The target is the cell shape determination protein CcmA from Burkholderiales.

Target sequence: MFKKLKLGQPSKDQQIDKTVIGQSAVVVGNIVSQDLVQLKGHVVGNIDVNGSPNAQLSVLSQAHVEGDINAQQAVVNGVVMGNIESNGRVELHAGADVKGNISYATMAIEHGAKLYGMMSNNNVEQH

Starting nanobody, numbered sequentially: DVQLVESGGGLVQPGGSLRLSCAASESSSGLYSRAWYRQGPGEQRELVAVILYDGRTVYADSVKGRFTISRDNAKNMVYLLMSNLRPEDTAVYYCNRNPNGPWGQGTQVTVSS

Modelled complex:
Amino acid sequence: MFKKLKLGQPSKDQQIDKTVIGQSAVVVGNIVSQDLVQLKGHVVGNIDVNGSPNAQLSVLSQAHVEGDINAQQAVVNGVVMGNIESNGRVELHAGADVKGNISYATMAIEHGAKLYGMMSNNNVEQH
Amino acid sequence: DVQLVESGGGLVQPGGSLRLSCAASESSSGLYSRAWYRQGPGEQRELVAVILYDGRTVYADSVKGRFTISRDNAKNMVYLLMSNLRPEDTAVYYCNRNPNGPWGQGTQVTVSS
């Protein structure tokens, strides 16, 4: 008789894959991932980076996104023309230029970040 | 936010040419990429060409060397110049920023002898 008790044990050999969209790359279409995604290039389409607590989208300083972002965590240092929805943390770094609405649980904004749109905290009561 | 309206389709013989136009509402037109898509009878909609905000262009392999995407930001217009047309280019052509829609009426191109 075999028991599958060893399948229920989390282990330290878990790996988090990283997807890199290079600076010269152009994606016309949607991106879906559950891990780390680092954008240096251009995306025309929607991005969904969820499904694990460590899922994170990084929009680097030369990156350009035209579409909506749904991410567990989002770190923005480039251009986003669309809405950002996150059930976790959104960081707008100094190079960020966001034209759209942002929904977040927590947020950090560096000096120099630009936002044109509304911000909505989705986990904290007003007052 | 930008409304995009396609025009310039029609009936043309194989080897012929057409220029499609995509009119955008004003403001911020030059900040966005634009793309042409097409959908043939019984086919899925497919990317034809894209012009990025910085002027770079990307083409589907099936149209490279025959089609040229361009834009005029002063007029808020995007164009698709189609040359050496083939029967398989018969489709409704759509202009859009985002592959997820929404989609307009499009403009019909029919290539037939």
């Amino acid at each position: 008789m075999f028991k599958k008790l060893k399948l229920g044990q989390p282990s330290k050999d878990q790996q988090i894959d990283k997807t890199v969209i290079g600076q010269s790359a152009v994606v016309v279409g949607n991106i879906v991932s559950q891990d780390l995604v680092q954008l240096k290039g251009h995306v025309v389409g929607n991005i969904d980076v969820n499904g694990s607590p460590n899922a994170q989208l990084s929009v680097l300083s030369q990156a350009h996104v035209e579409g909506d972002i749904n991410a567990q965590q989002a770190v923005v240092n480039g251009v986003v023309m669309g809405n950002i929805e996150s059930n976790g943390r959104v960081e707008l770094h100094a190079g960020a230029d966001v034209k759209g609405n942002i929904s977040y649980a927590t947020m950090a904004i560096e000096h120099g970040a630009k936002l044109y749109g509304m911000m909505s905290n989705n986990n904290v009561e007003q007052h | 936010d930008v409304q995009l309206v396609e025009s310039g389709g029609g009936l043309v013989q194989p080897g012929g040419s057409l220029r499609l136009s995509c009119a955008a509402s004003e403001s911020s037109s030059g900040l966005y990429s634009r793309a042409w898509y097409r959908q043939g009878p019984g086919e899925q909609r497919e990317l034809v060409a894209v012009i990025l905000y910085d002027g770079r262009t990307v083409y589907a392999d099936s149209v490279k060397g025959r089609f040229t995407i361009s834009r005029d930001n002063a007029k808020n217009m995007v164009y698709l110049l189609m040359s050496n047309l083939r029967p398989e280019d018969t489709a409704v052509y759509y202009c859009n920023r985002n592959p997820n829609g929404p989609w307009g009426q499009g403009t019909q191109v029919t290539v037939s002898s």

All structures and binding effects described here are computed predictions, not experimental findings.

Trial 1 makes N98H in CDR3 of the starting nanobody, the first template. N98 only grazes target residues V44, G45, N46 and G67. The modelled interaction gets weaker, and N98 stays. The variant has no reliable pose, though a ring may be too bulky so close to the target's backbone.

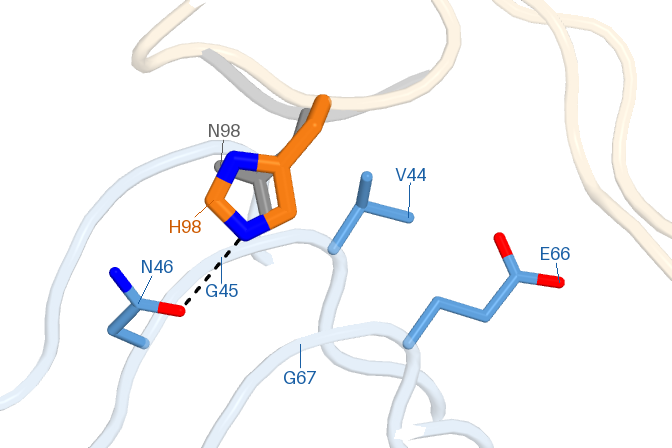
N98H beside target V44, G45, N46, E66 and G67, with the old side chain gray, the new one orange and target residues blue. Here and below, any dashes link polar atoms that lie close in one sampled model; only those that persist from model to model count as bonds in the text.

Trial 2 makes Y53H in CDR2, where the tyrosine rests against target H42 and H64. The modelled interaction gets stronger, and this design becomes the template. H53 keeps the contact with H64 and hydrogen-bonds to H42, so a smaller ring with polar nitrogens probably suits this histidine pair better.

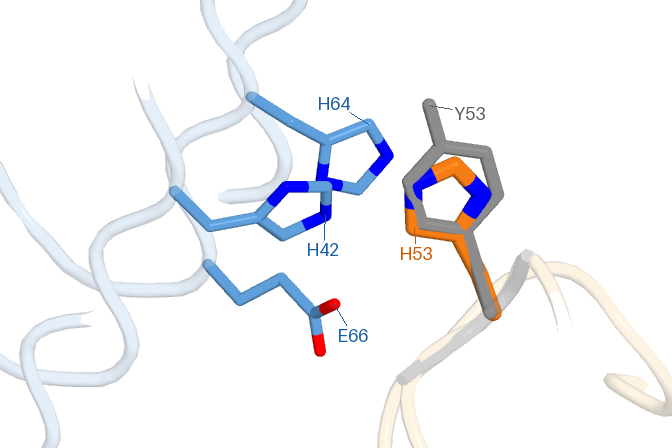
Y53H with target H42, H64 and E66.

In trial 3, N100L replaces a CDR3 asparagine that hydrogen-bonds to target N30. The result is a far weaker modelled interaction, and the substitution is dropped. No dependable pose emerges. Leucine is similar in size but its side chain cannot hydrogen-bond, which suggests that polarity matters here.

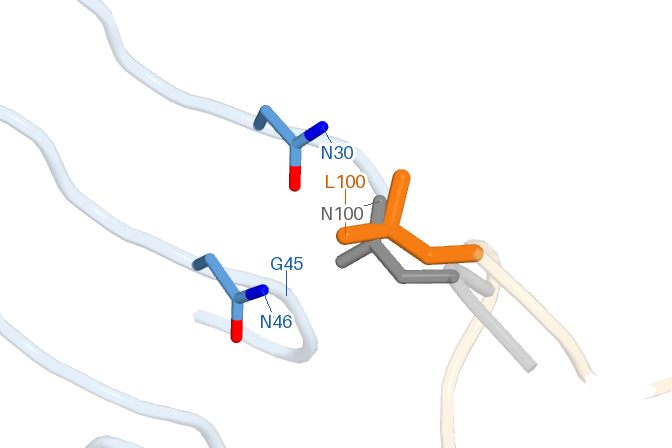
N100L with target N30, G45 and N46.

Trial 4 changes CDR1 with Y32M/S33E. Y32 lies against target M81, while S33 hydrogen-bonds to target E66 through both backbone and side chain. The modelled interaction weakens sharply, leaving the template unchanged. The variant cannot be placed with confidence. Glutamate may be repelled by E66, but its effect cannot be separated from the loss of tyrosine.

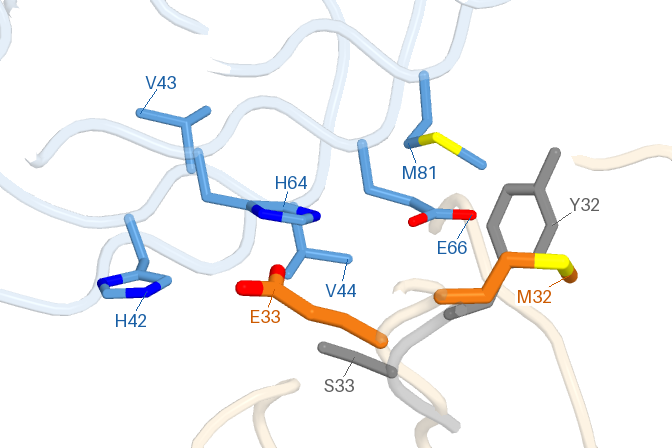
Y32M/S33E with target residues including V44, E66 and M81.

Trial 5 tests Y32K alone, again replacing the ring that meets target M81. This weakens the modelled interaction, so tyrosine is retained. K32 only brushes target E66 and M81. A flexible, charged chain probably covers methionine poorly, and no salt bridge to E66 appears in compensation.

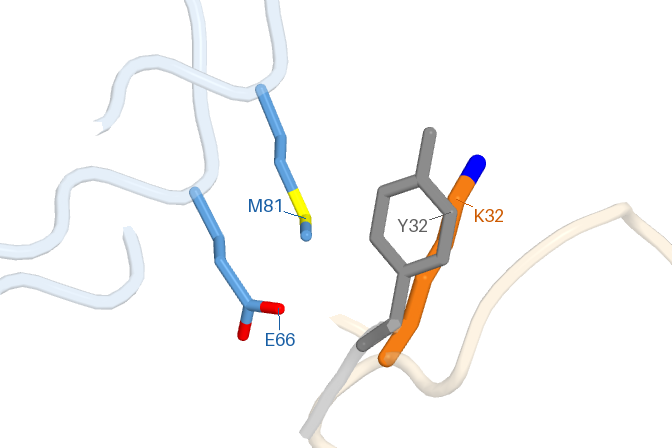
Y32K with target E66 and M81.

Trial 6 makes L52F in CDR2, where leucine sits against target V26 and H42. The modelled interaction becomes much weaker, and L52 stays. With no trustworthy pose the cause is uncertain, but phenylalanine is also hydrophobic, so its size or shape is the likelier problem.

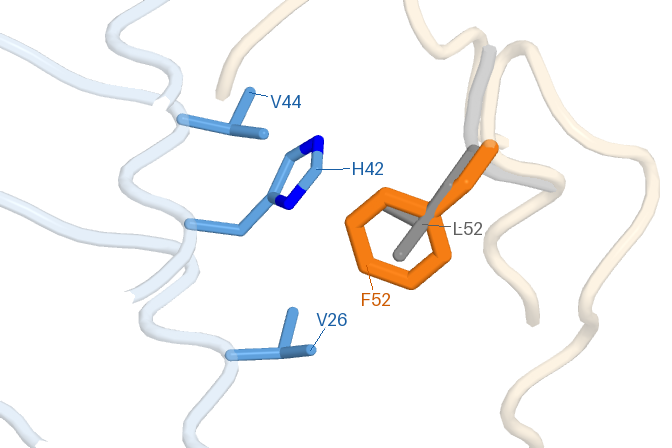
L52F laid onto the template's pose, with target V26, H42 and V44.

Trial 7, Y32H/N100H, alters the binder's contact with target M81 and its hydrogen bond to target N30. The modelled interaction is far weaker, and neither substitution is kept. The pose is unresolved. Histidine may be a poor replacement for the tyrosine ring, the asparagine amide or both.

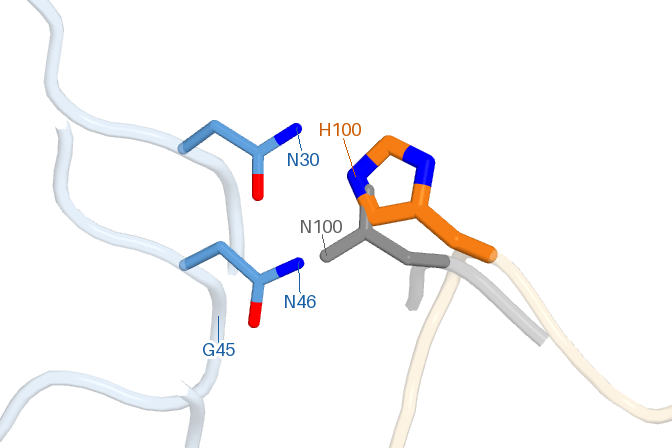
N100H laid onto the template's pose, with target N30, G45 and N46.

In trial 8, S33P replaces the serine whose backbone and hydroxyl both engage target E66. A large loss in modelled strength follows, and serine remains. No reliable pose is found. Proline has neither a backbone NH nor a hydroxyl, so it probably gives up these bonds and may also distort CDR1.

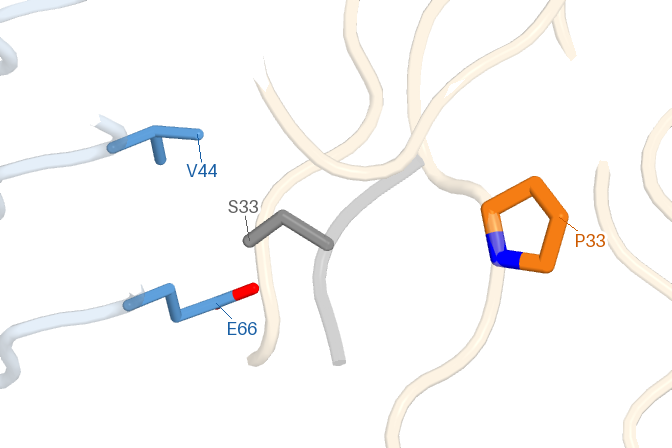
S33P laid onto the template's pose, with target V44 and E66.

Trial 9 makes Y32F, removing only the hydroxyl from the ring beside target M81. The modelled interaction gets much weaker, and the template stands. The variant has no convincing pose. The contacts do not explain so large an effect, since Y32 shows no hydrogen bond to the target.

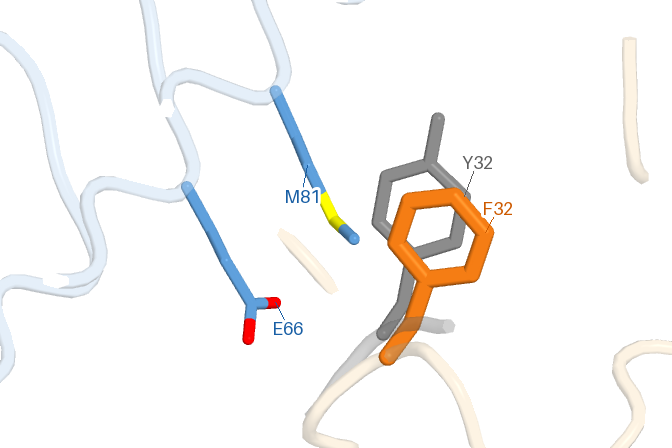
Y32F with target E66 and M81.

Trial 10 introduces D54V/R56G in CDR2. D54 makes marginal contact with target H42, and R56 hydrogen-bonds to it. The pair weakens the modelled interaction and is discarded. V54 only skims target H42 and H64, G56 has no lasting contact, and binder H53 loses its own bond to H42. The loss of polar contacts around H42 is a plausible cause, although neither substitution is isolated.

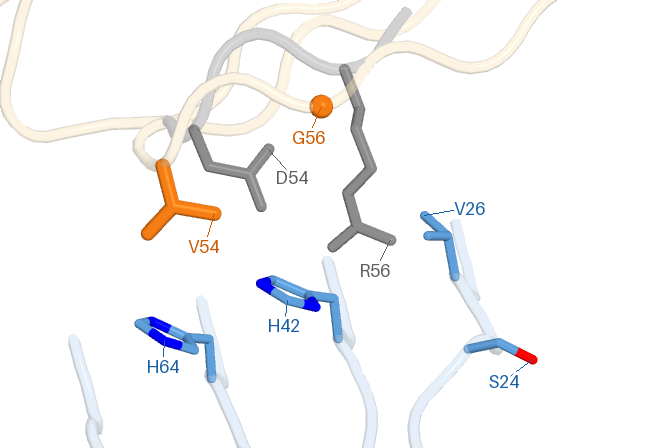
D54V/R56G with target S24, V26, H42 and H64.

Trial 11 makes Y32W/L52V, where Y32 contacts target M81 and L52 contacts target V26 and H42. The modelled interaction comes out weaker, so both original residues stay. W32 lies against target E66 and M81, and V52 still reaches V26 and H42. With the partners preserved, the contacts offer no clear explanation.

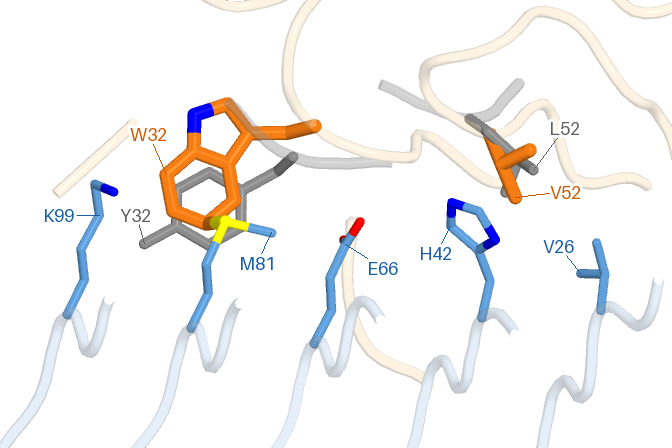
Y32W/L52V with target V26, H42, E66, M81 and K99.

Trial 12 tries R56W/R97F. R56 hydrogen-bonds to target H42, while R97 in CDR3 only grazes target V44. The modelled interaction weakens, and the template is kept. W56 lightly touches target V26, and F97 makes no stable contact. Binder N100 also trades its bond to target N30 for bonds to N46 and D68. These apparently fail to offset the losses, though removing two positive charges could also matter.

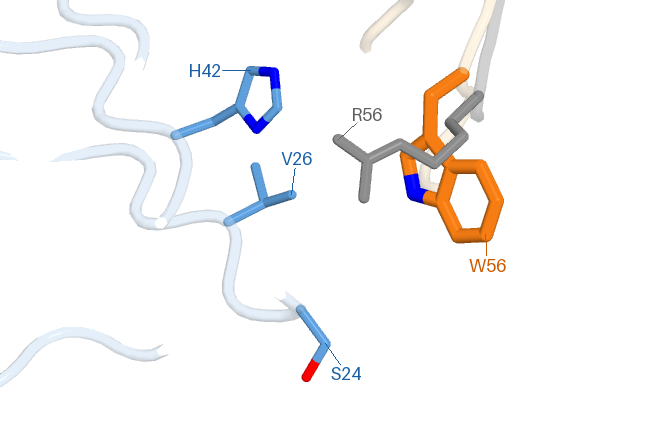
R56W with target S24, V26 and H42.

In trial 13, H53K replaces the histidine that bonds to target H42 and leans on H64. The modelled interaction is much weaker, and H53 stays. The lysine variant cannot be placed reliably. Since both tyrosine and histidine fare better, a ring seems to suit this spot more than a long, charged chain does.

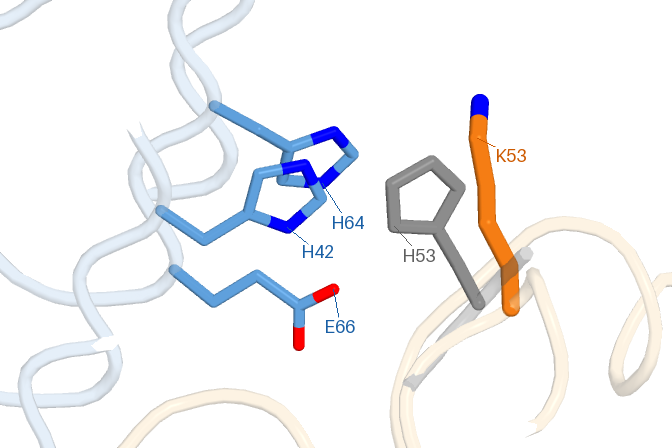
H53K with target H42, H64 and E66.

Trial 14 makes V58L/G101A, in CDR2 and CDR3 respectively. Neither residue has a steady target contact in the template, although V58 meets target V26 in the starting design. The modelled interaction strengthens, and both substitutions enter the template. L58 rests on V26, A101 makes no lasting contact, and binder P99 loses its packing against target V44 and G45. Leucine's longer reach may explain the gain, but alanine could contribute by reshaping CDR3.

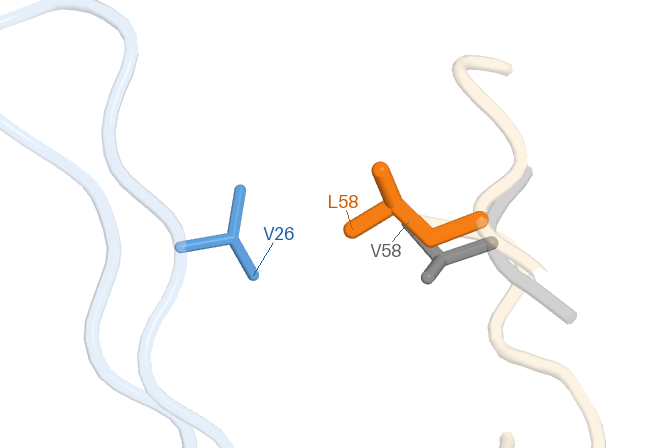
V58L with target V26.

Trial 15 makes S33F at the serine that hydrogen-bonds to target E66. The modelled interaction gets weaker, and serine is retained. F33 keeps the backbone bond and presses against target V28 and V44, as binder P99 now does too. However, the side-chain bond is gone, and binder V50 loses contact with V28. The added hydrophobic contact seems not to repay those losses.

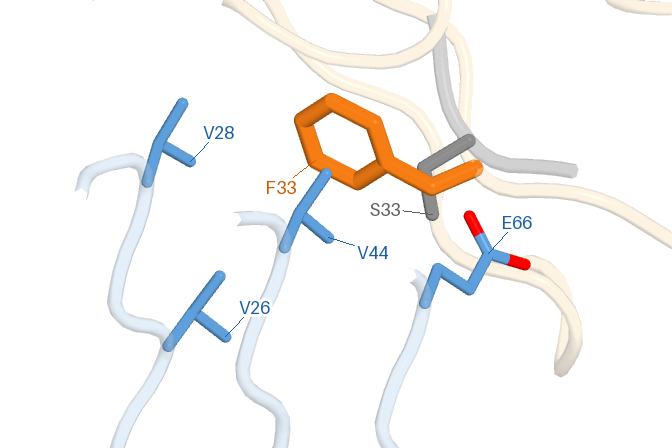
S33F with target V26, V28, V44 and E66.

Trial 16 introduces R34I/P99E. R34 in CDR1 has no steady target contact, and P99 in CDR3 only brushes target V28, G29 and V44. The modelled interaction grows stronger, and both substitutions are carried forward. E99 hydrogen-bonds to target N30, binder N98 settles against target G45, and I34 makes no stable contact. Exchanging a loose contact for a hydrogen bond is a likely benefit, but an indirect effect of R34I cannot be excluded.

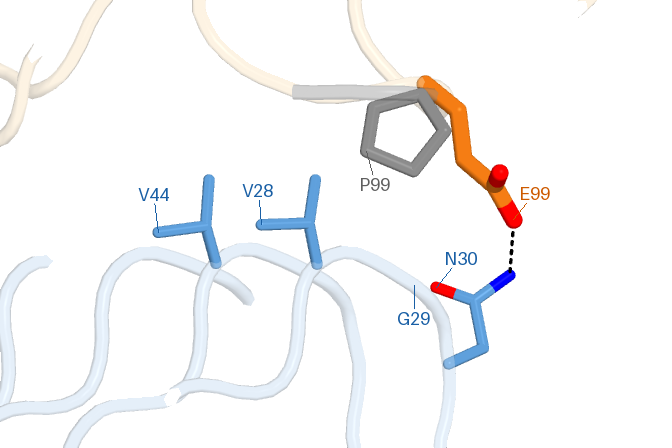
P99E with target V28, G29, N30 and V44.

The best design overall carries R34I/Y53H/V58L/P99E/G101A. Its modelled interaction is far stronger than that of the starting nanobody, and its interface is predicted with moderate confidence.

Final sequence: DVQLVESGGGLVQPGGSLRLSCAASESSSGLYSIAWYRQGPGEQRELVAVILHDGRTLYADSVKGRFTISRDNAKNMVYLLMSNLRPEDTAVYYCNRNENAPWGQGTQVTVSS

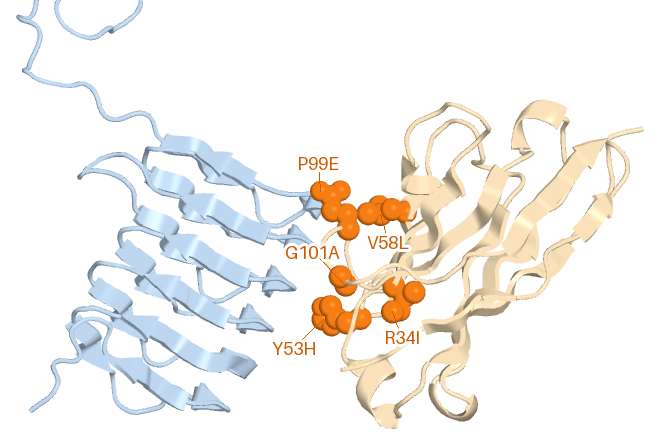
The final complex, with the target pale blue, the binder pale orange and side chains that differ from the start as orange spheres.

The predictions favor aliphatic side chains over the target's V26 and V28, with polar partners around them. Binder L52 and L58 cover V26, while L47 and V50, neither of them varied, cover V28. Target H42 and H64 are best served by histidine at binder position 53, with R56 bonding to H42. In CDR1, the preference is for a small, hydrogen-bonding serine at 33 facing target E66, and specifically tyrosine at 32 against target M81.

In CDR3, the predictions favor polar residues: N98 against target V44 and G45, E99 bonded to target N30, and N100 bonded to N30 and N46. The support for L58 and E99 comes only from pairs, with A101 and I34 respectively.

The models argue against extra bulk at binder positions 33, 52 and 98, proline at 33, lysine at 32 or 53, and a nonpolar residue at 100. Both pairs that remove R56 also lose predicted strength. Even Y32F is strongly disfavored, so chemical similarity alone is a poor guide to what this interface is expected to tolerate.